Side-chain swaps in a minibinder against CheW

The target is the chemotaxis protein CheW from Gammaproteobacteria.

Target sequence: MSNPAEPFDLLLDIAQRSIGNAQGLPAQVDIKPHWSGIGFKLAGHHFVAPMGEVAEILAQPPATRLPGVQAWVRGVSNVRGRLLPLIDLESFFGGALGARKSRRVLALELGDLYTGLIVSEVFGMQHIPTDSFREDIPEMLDPLKPFLAGSYEHNNQVWSVFSPYKLAQNAEFFNAAAT

Starting minibinder: FNFYAMSLKEKRRYVRQAMRAIPKYYVDVMKSIAGVSDDDEDAEGDDMDDKLNFLYQGIYIYRFFYLN

Folding the sequences together gives this model.
Amino acid sequence: MSNPAEPFDLLLDIAQRSIGNAQGLPAQVDIKPHWSGIGFKLAGHHFVAPMGEVAEILAQPPATRLPGVQAWVRGVSNVRGRLLPLIDLESFFGGALGARKSRRVLALELGDLYTGLIVSEVFGMQHIPTDSFREDIPEMLDPLKPFLAGSYEHNNQVWSVFSPYKLAQNAEFFNAAAT
Amino acid sequence: FNFYAMSLKEKRRYVRQAMRAIPKYYVDVMKSIAGVSDDDEDAEGDDMDDKLNFLYQGIYIYRFFYLN
């Protein structure tokens, strides 16, 4: 028995299966497979990032600004001897971050890239039954659509699946220099 | 290519050469954050290895964000 998540399986299978929901037992035990991700708030909506795509969650550290970059590049920080560029995800998508005390940084590692994504709020780990997966994305998330991989409905809340790795591979993300 | 597996001498050469193609303002920021002064550029030892690894990260980020 597999959940109807064909695009999800193709796009997110690398990260999600490591969370331990793959060993479903179709016999007598009613164990629903679960998917786990980091819940966060962005653009007034709820998202979940695959667990394998988030290396750590930090409070927003002090940053050194870089001249000549787009406004959504907040600067770089030294985090335990590693250089971490800080990306304002709200500004990247044309909005603004919420209250400073609620902000968190989702750090990702992809190859030699180590990047922090500032989001308005982090809700912690979400354990969601995989059978609640839907391929459709709310229409008002169209600007984020290239980075989304469907959604889940869980506890009367829609959680859109956001891939930090897709963002990091996006050509616009590469174009941080101010024109 | 694996910068972190290079010897200290190889890392220093790579960083010096790569930074010639990077604007001075960015290089100065990276050195300040890494705690590297002009006097330290010729230093040896494990502390310098950590600083070169940090500077490589700065070079990688510059290339990632500015050279697409």
């Amino acid at each position: 028995m597999s959940n109807p998540a064909e695009p999800f399986d193709l796009l997110l299978d690398i990260a999600q299966r490591s969370i331990g929901n793959a060993q479903g037992l179709p016999a007598q035990v009613d164990i629903k497979p679960h998917w786990s991700g980091i819940g966060f708030k962005l653009a007034g909506h709820h998202f979940v990032a695959p667990m394998g795509e988030v290396a750590e969650i930090l409070a927003q550290p002090p940053a050194t600004r870089l001249p000549g970059v787009q406004a959504w590049v907040r600067g770089v920080s030294n985090v335990r001897g590693r250089l971490l560029p800080l990306i304002d995800l709200e500004s990247f998508f044309g909005g603004a971050l919420g209250a400073r005390k609620s902000r968190r940084v989702l750090a990702l590692e992809l190859g030699d890239l180590y990047t922090g994504l500032i989001v308005s709020e982090v809700f912690g780990m979400q354990h969601i039954p995989t059978d609640s997966f839907r391929e459709d994305i709310p229409e008002m998330l169209d600007p984020l659509k290239p980075f989304l991989a469907g959604s889940y409905e869980h506890n009367n809340q829609v959680w859109s699946v956001f891939s930090p790795y897709k963002l990091a591979q996006n050509a616009e993300f590469f174009n941080a220099a101010a024109t | 290519f694996n910068f972190y597996a290079m010897s200290l001498k190889e890392k220093r050469r790579y960083v010096r050469q790569a930074m010639r193609a990077i604007p001075k303002y960015y290089v100065d920021v990276m050195k300040s954050i890494a705690g590297v002064s002009d006097d330290d550029e010729d230093a040896e030892g494990d502390d310098m290895d950590d600083k070169l690894n940090f500077l490589y990260q700065g070079i990688y980020i510059y290339r990632f964000f500015y050279l697409n």

All structures and binding effects described here are computed; none has been measured.

The first round swaps F65→R in the binder's helix 3, where the phenylalanine lies against target P85, I87, F173 and A176 and shares a backbone hydrogen bond with A176. The variant ranks worse than the start. It cannot be placed reliably on the target, but a charge probably suits this nonpolar patch poorly.

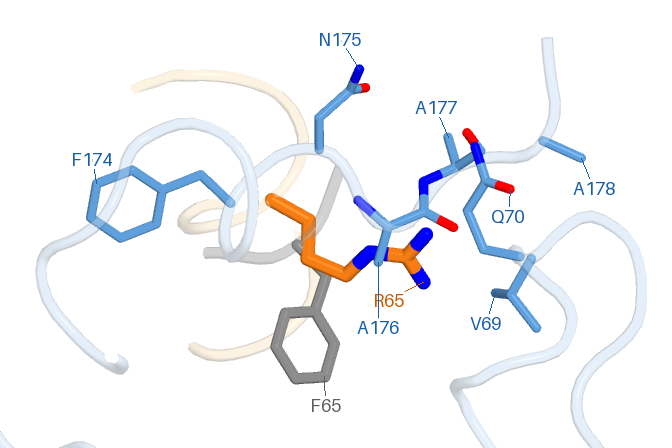
F65→R overlaid on the starting pose near target V69, F174 and A176, with the old side chain gray, the new one orange and target residues blue. Dashes in these pictures mark polar contacts in a single prediction; some don't hold up in repeat predictions, and the text doesn't count them.

Round 2 tries Y66→M, replacing a tyrosine that touches target V69 and A177. Predicted affinity is about the same, and the start remains the current lead. Methionine reaches both residues, suggesting that the ring is dispensable.

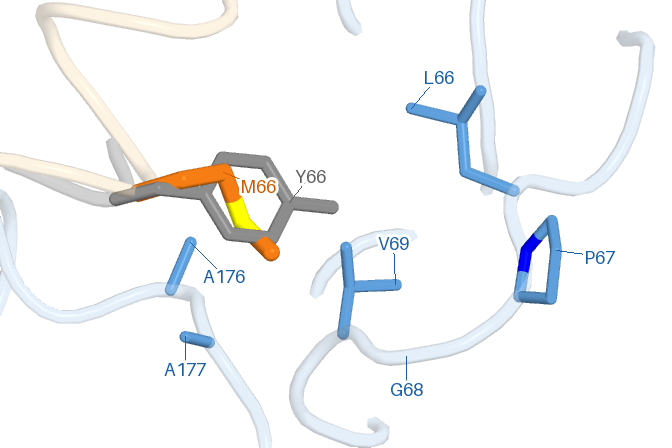
Y66→M beside target P67, V69 and A177.

Binder F64, on helix 3, meets target L113, F173 and F174. With F64→M, the design ranks far better and becomes the current lead. Methionine keeps L113 and F174, and the backbone of binder F65 now hydrogen-bonds to target A177. A flexible side chain may let this end of the helix settle more comfortably.

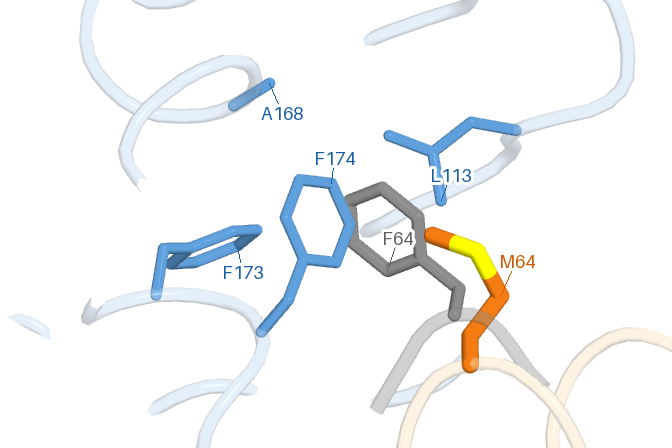
F64→M among target L113, F173 and F174.

Next comes F65→L, at a ring that now rests on target P85 and A176. This variant underperforms the current lead in silico. Leucine retains A176 and the backbone bond to A177 but loses P85, perhaps for lack of reach. Elsewhere, binder Q57 stops packing against target L83, while binder N68 picks up target F174.

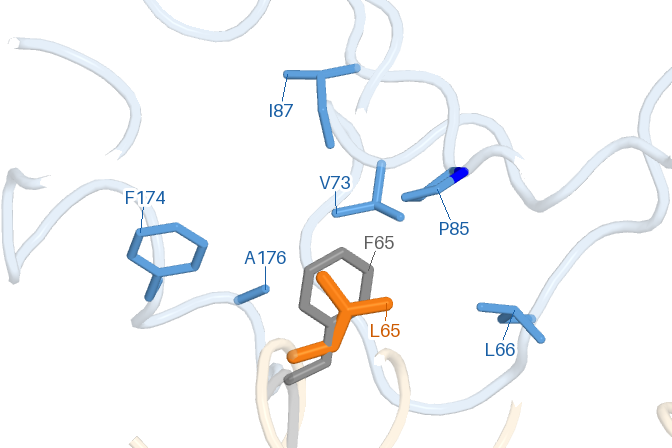
F65→L with target P85, I87 and A176.

Round 5 makes Y60→K on helix 3, where tyrosine leans on target D112 and L113. The swap is predicted to be tolerated, without advantage, and is not kept. Lysine hydrogen-bonds to the D112 backbone, which may just offset the lost packing.

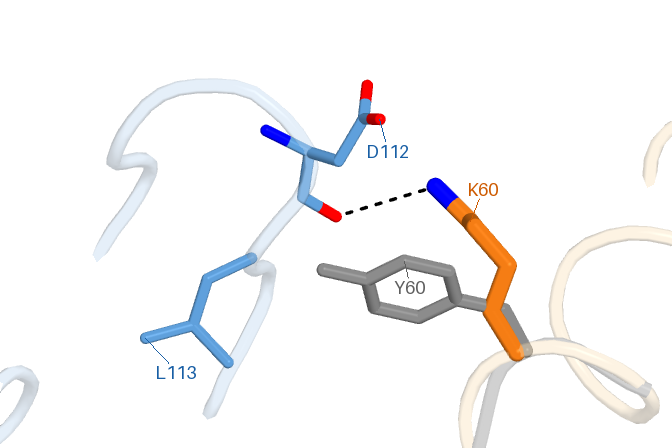
Y60→K next to target D112 and L113.

F65→I again replaces the ring that covers target P85 and A176. Predicted affinity is far lower. Like leucine, isoleucine keeps A176 and the bond to A177 while losing P85. The contacts do not explain the larger penalty, though isoleucine's branch near the backbone may fit the helix less well.

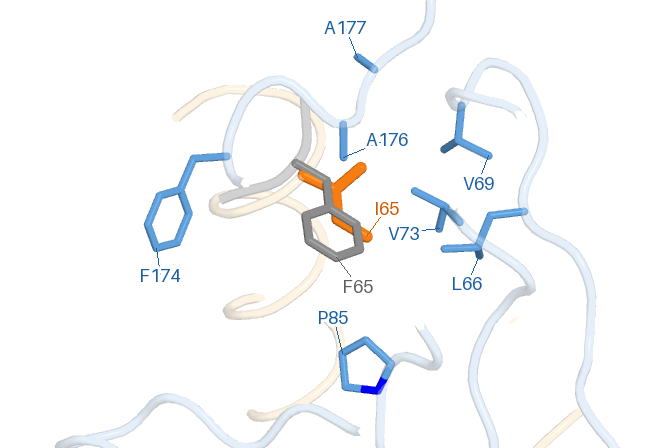
F65→I with target P85, A176 and A177.

In helix 2, Y25→E replaces a tyrosine lying against target P67. The variant outperforms the current lead in silico and takes its place. Glutamate still touches P67, now joined by binder Y26. Binder F65 gains target L113 and F173 but gives up its bond to A177, and binder M30 and F54 ease away from target L83 and R82, respectively. The benefit may come from this small resettling of the interface.

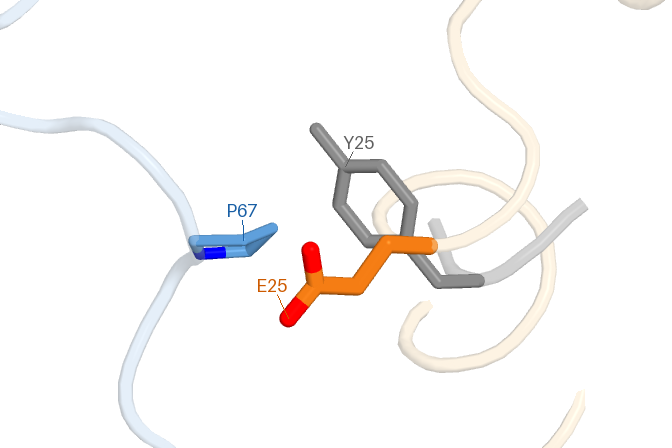
Y25→E beside target P67.

Round 8, F54→Y, adds a hydroxyl to a helix 3 ring that contacts target N78, G81 and L83. The ranking hardly moves, so phenylalanine stays. Tyrosine keeps those contacts and hydrogen-bonds to N78, but binder Y60 and F65 both lose target L113, and F65 also loses F173, possibly cancelling the gain.

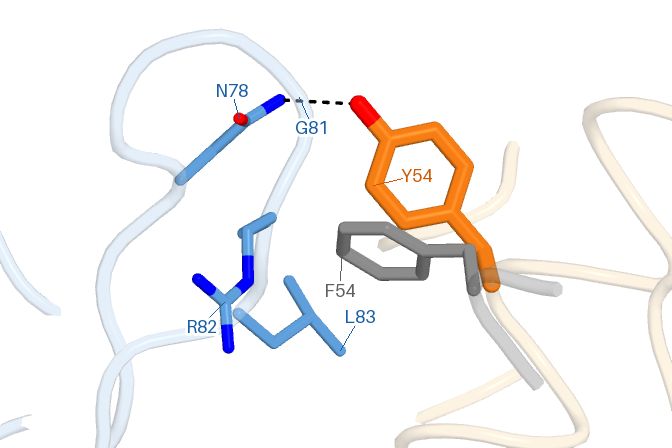
F54→Y among target N78, G81 and L83.

Y4→G removes a binder loop side chain that has no lasting contact with the target. The swap is predicted to be neutral and is not carried forward. Glycine makes no lasting contact either, which likely explains the result, although binder Q57 gains a hydrogen bond to the backbone of target G81.

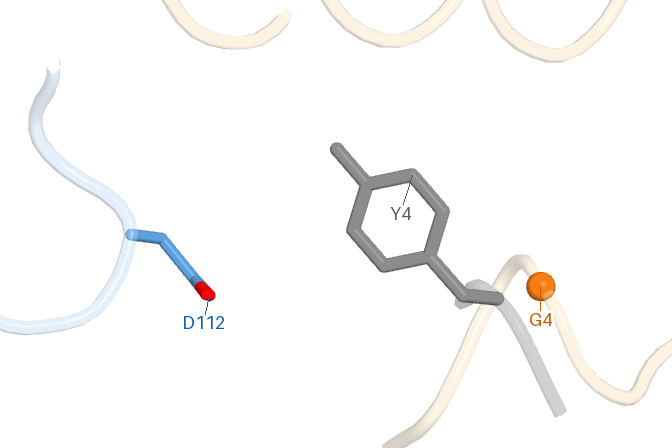
Y4→G, shown with target D112.

E25→D shortens the binder's acidic side chain at target P67. Predicted affinity is essentially unchanged, and the current lead keeps glutamate. Aspartate also touches P67, so the exact length of the acid seems unimportant.

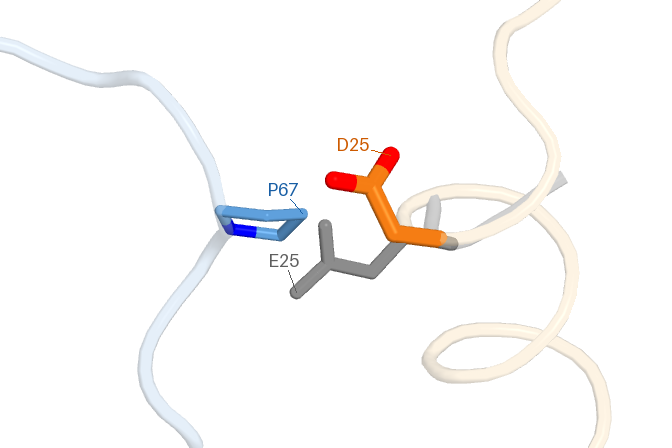
E25→D beside target P67.

Round 11 puts V29→H into helix 2, where valine only grazes target T64, R65, L66 and P67. The result is expected to be a far weaker binder. Histidine finds no stable contact, binder E25 and Y26 both lose target P67, and binder F65 shifts from target L113 toward L66 and V73. The larger, more polar ring probably disturbs how helix 2 sits on this target loop.

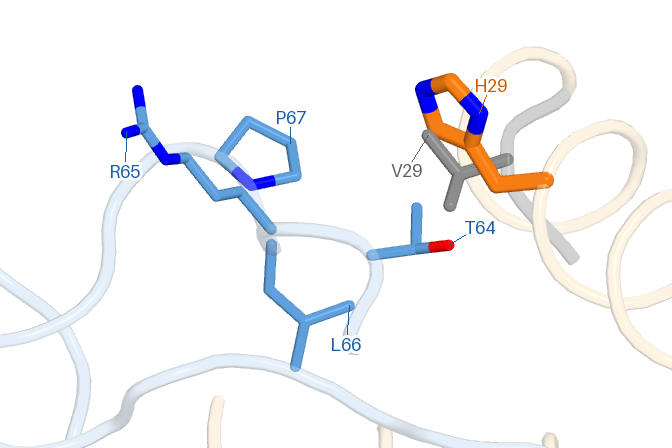
V29→H facing target T64, R65, L66 and P67.

F54→W enlarges the ring that sits on target N78, G81 and L83. It ranks worse than the current lead. Tryptophan holds G81 and L83 but loses N78, suggesting that a site suited to phenylalanine or tyrosine accommodates a double ring less well.

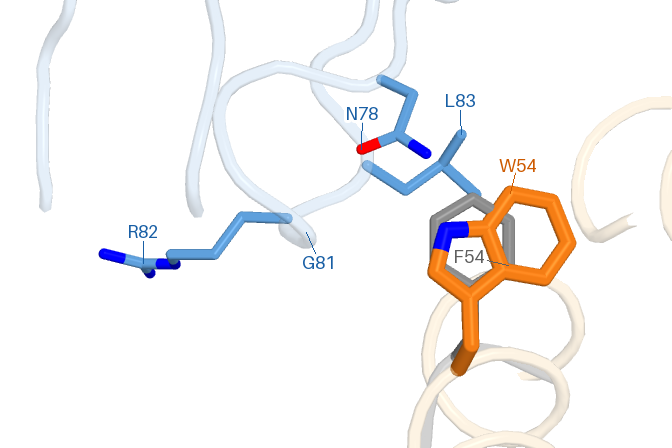
F54→W among target N78, G81 and L83.

With M64→F, the starting residue replaces a methionine that now packs against target F174. Predicted affinity is lower. The ring touches target L113, F173 and F174, while binder F65 loses L113 and F174 and regains its bond to A177. The adjacent rings may compete for one surface, so more contact at one position need not improve the whole.

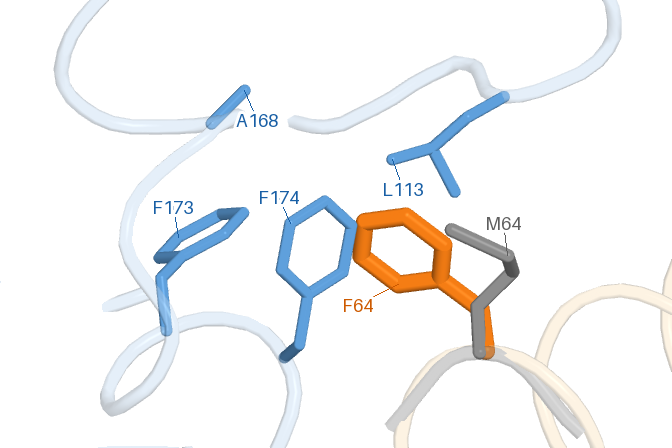
M64→F among target L113, F173 and F174.

Round 14, M30→A, trims a helix 2 side chain in light contact with target L66, V76 and L83. The swap is predicted to be severely damaging. Alanine makes no persistent contact, and binder F65 trades target L113 for I87. Methionine probably fills nonpolar space that matters more than its light contacts imply.

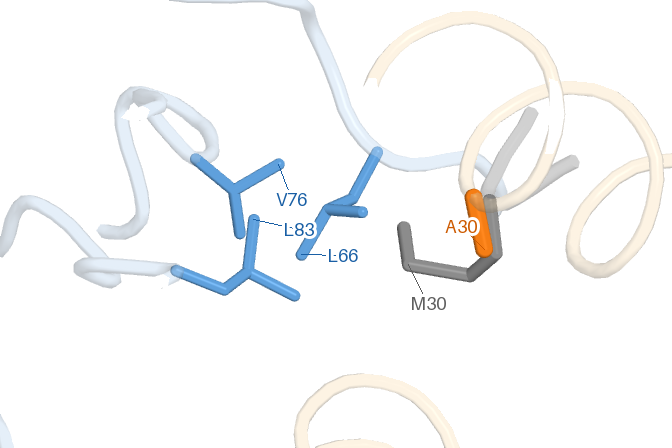
M30→A near target L66, V76 and L83.

Y60→R exchanges the tyrosine resting on target D112 and L113. The variant ranks better and becomes the current lead. Arginine hydrogen-bonds to the D112 backbone, as lysine does, and also forms a salt bridge with its side chain, which plausibly separates the two outcomes. Binder M64 gains target D112, and binder Q57 bonds to the backbone of target G81 as binder F54 leaves that residue.

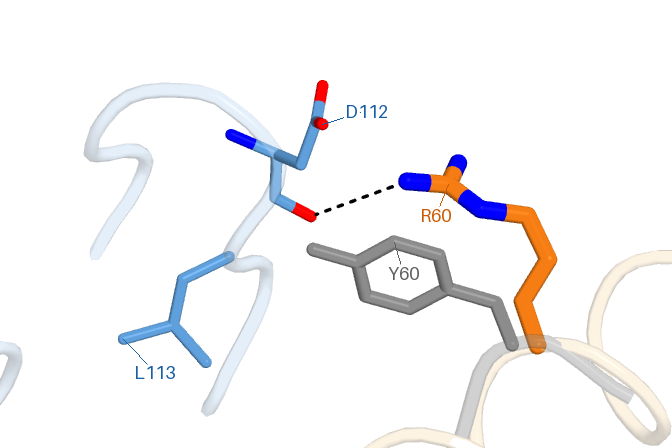
Y60→R next to target D112 and L113.

N68→T alters the binder's C-terminal residue, which touches target F174. It ranks about level with the current lead and is not kept. Threonine also touches F174, and binder F54 regains target G81; either small polar residue seems to serve.

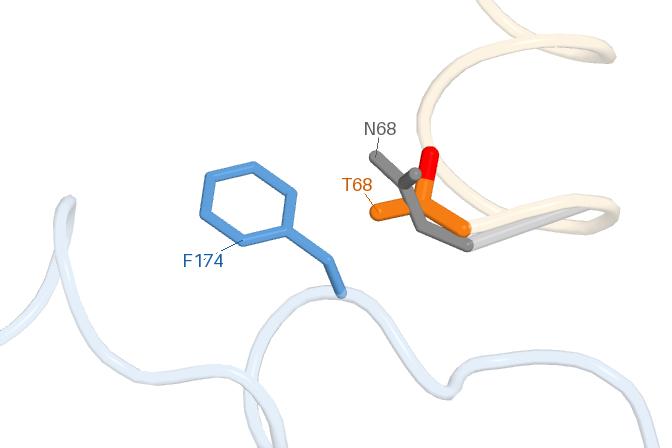
N68→T beside target F174.

The best design overall carries F64→M, Y25→E and Y60→R. It ranks far better than the start, and its interface is predicted with confidence.

Final sequence: FNFYAMSLKEKRRYVRQAMRAIPKEYVDVMKSIAGVSDDDEDAEGDDMDDKLNFLYQGIRIYRMFYLN

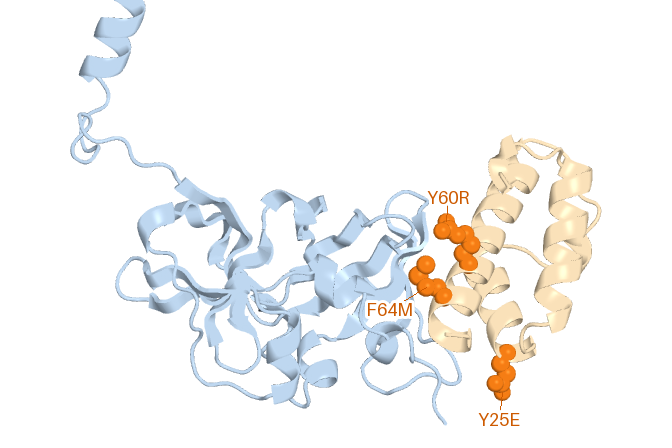
The final complex, with the target pale blue, the binder pale orange and the side chains that differ from the start as orange spheres.

Against CheW, the predictions favor a binder whose helix 3 covers the nonpolar surface around target L83, P85, L113 and F174. On the binder, that means phenylalanine at 65, flexible methionine at 64, a single aromatic ring at 54, and arginine at 60 to pair with target D112. Binder Q57 bonds to the backbone of target G81 and L83, and binder I61 packs against L83 and P85, though neither is varied here. Along the target loop from T64 to P67, helix 2 does best with an acidic residue at 25, compact valine at 29 and long, nonpolar methionine at 30. Binder positions 4, 66 and 68 each tolerate the one swap tried. The predictions argue against charged or branched aliphatic residues at 65, phenylalanine at 64, tryptophan at 54, histidine at 29 and alanine at 30, and against assuming that a residue in light contact is free to change.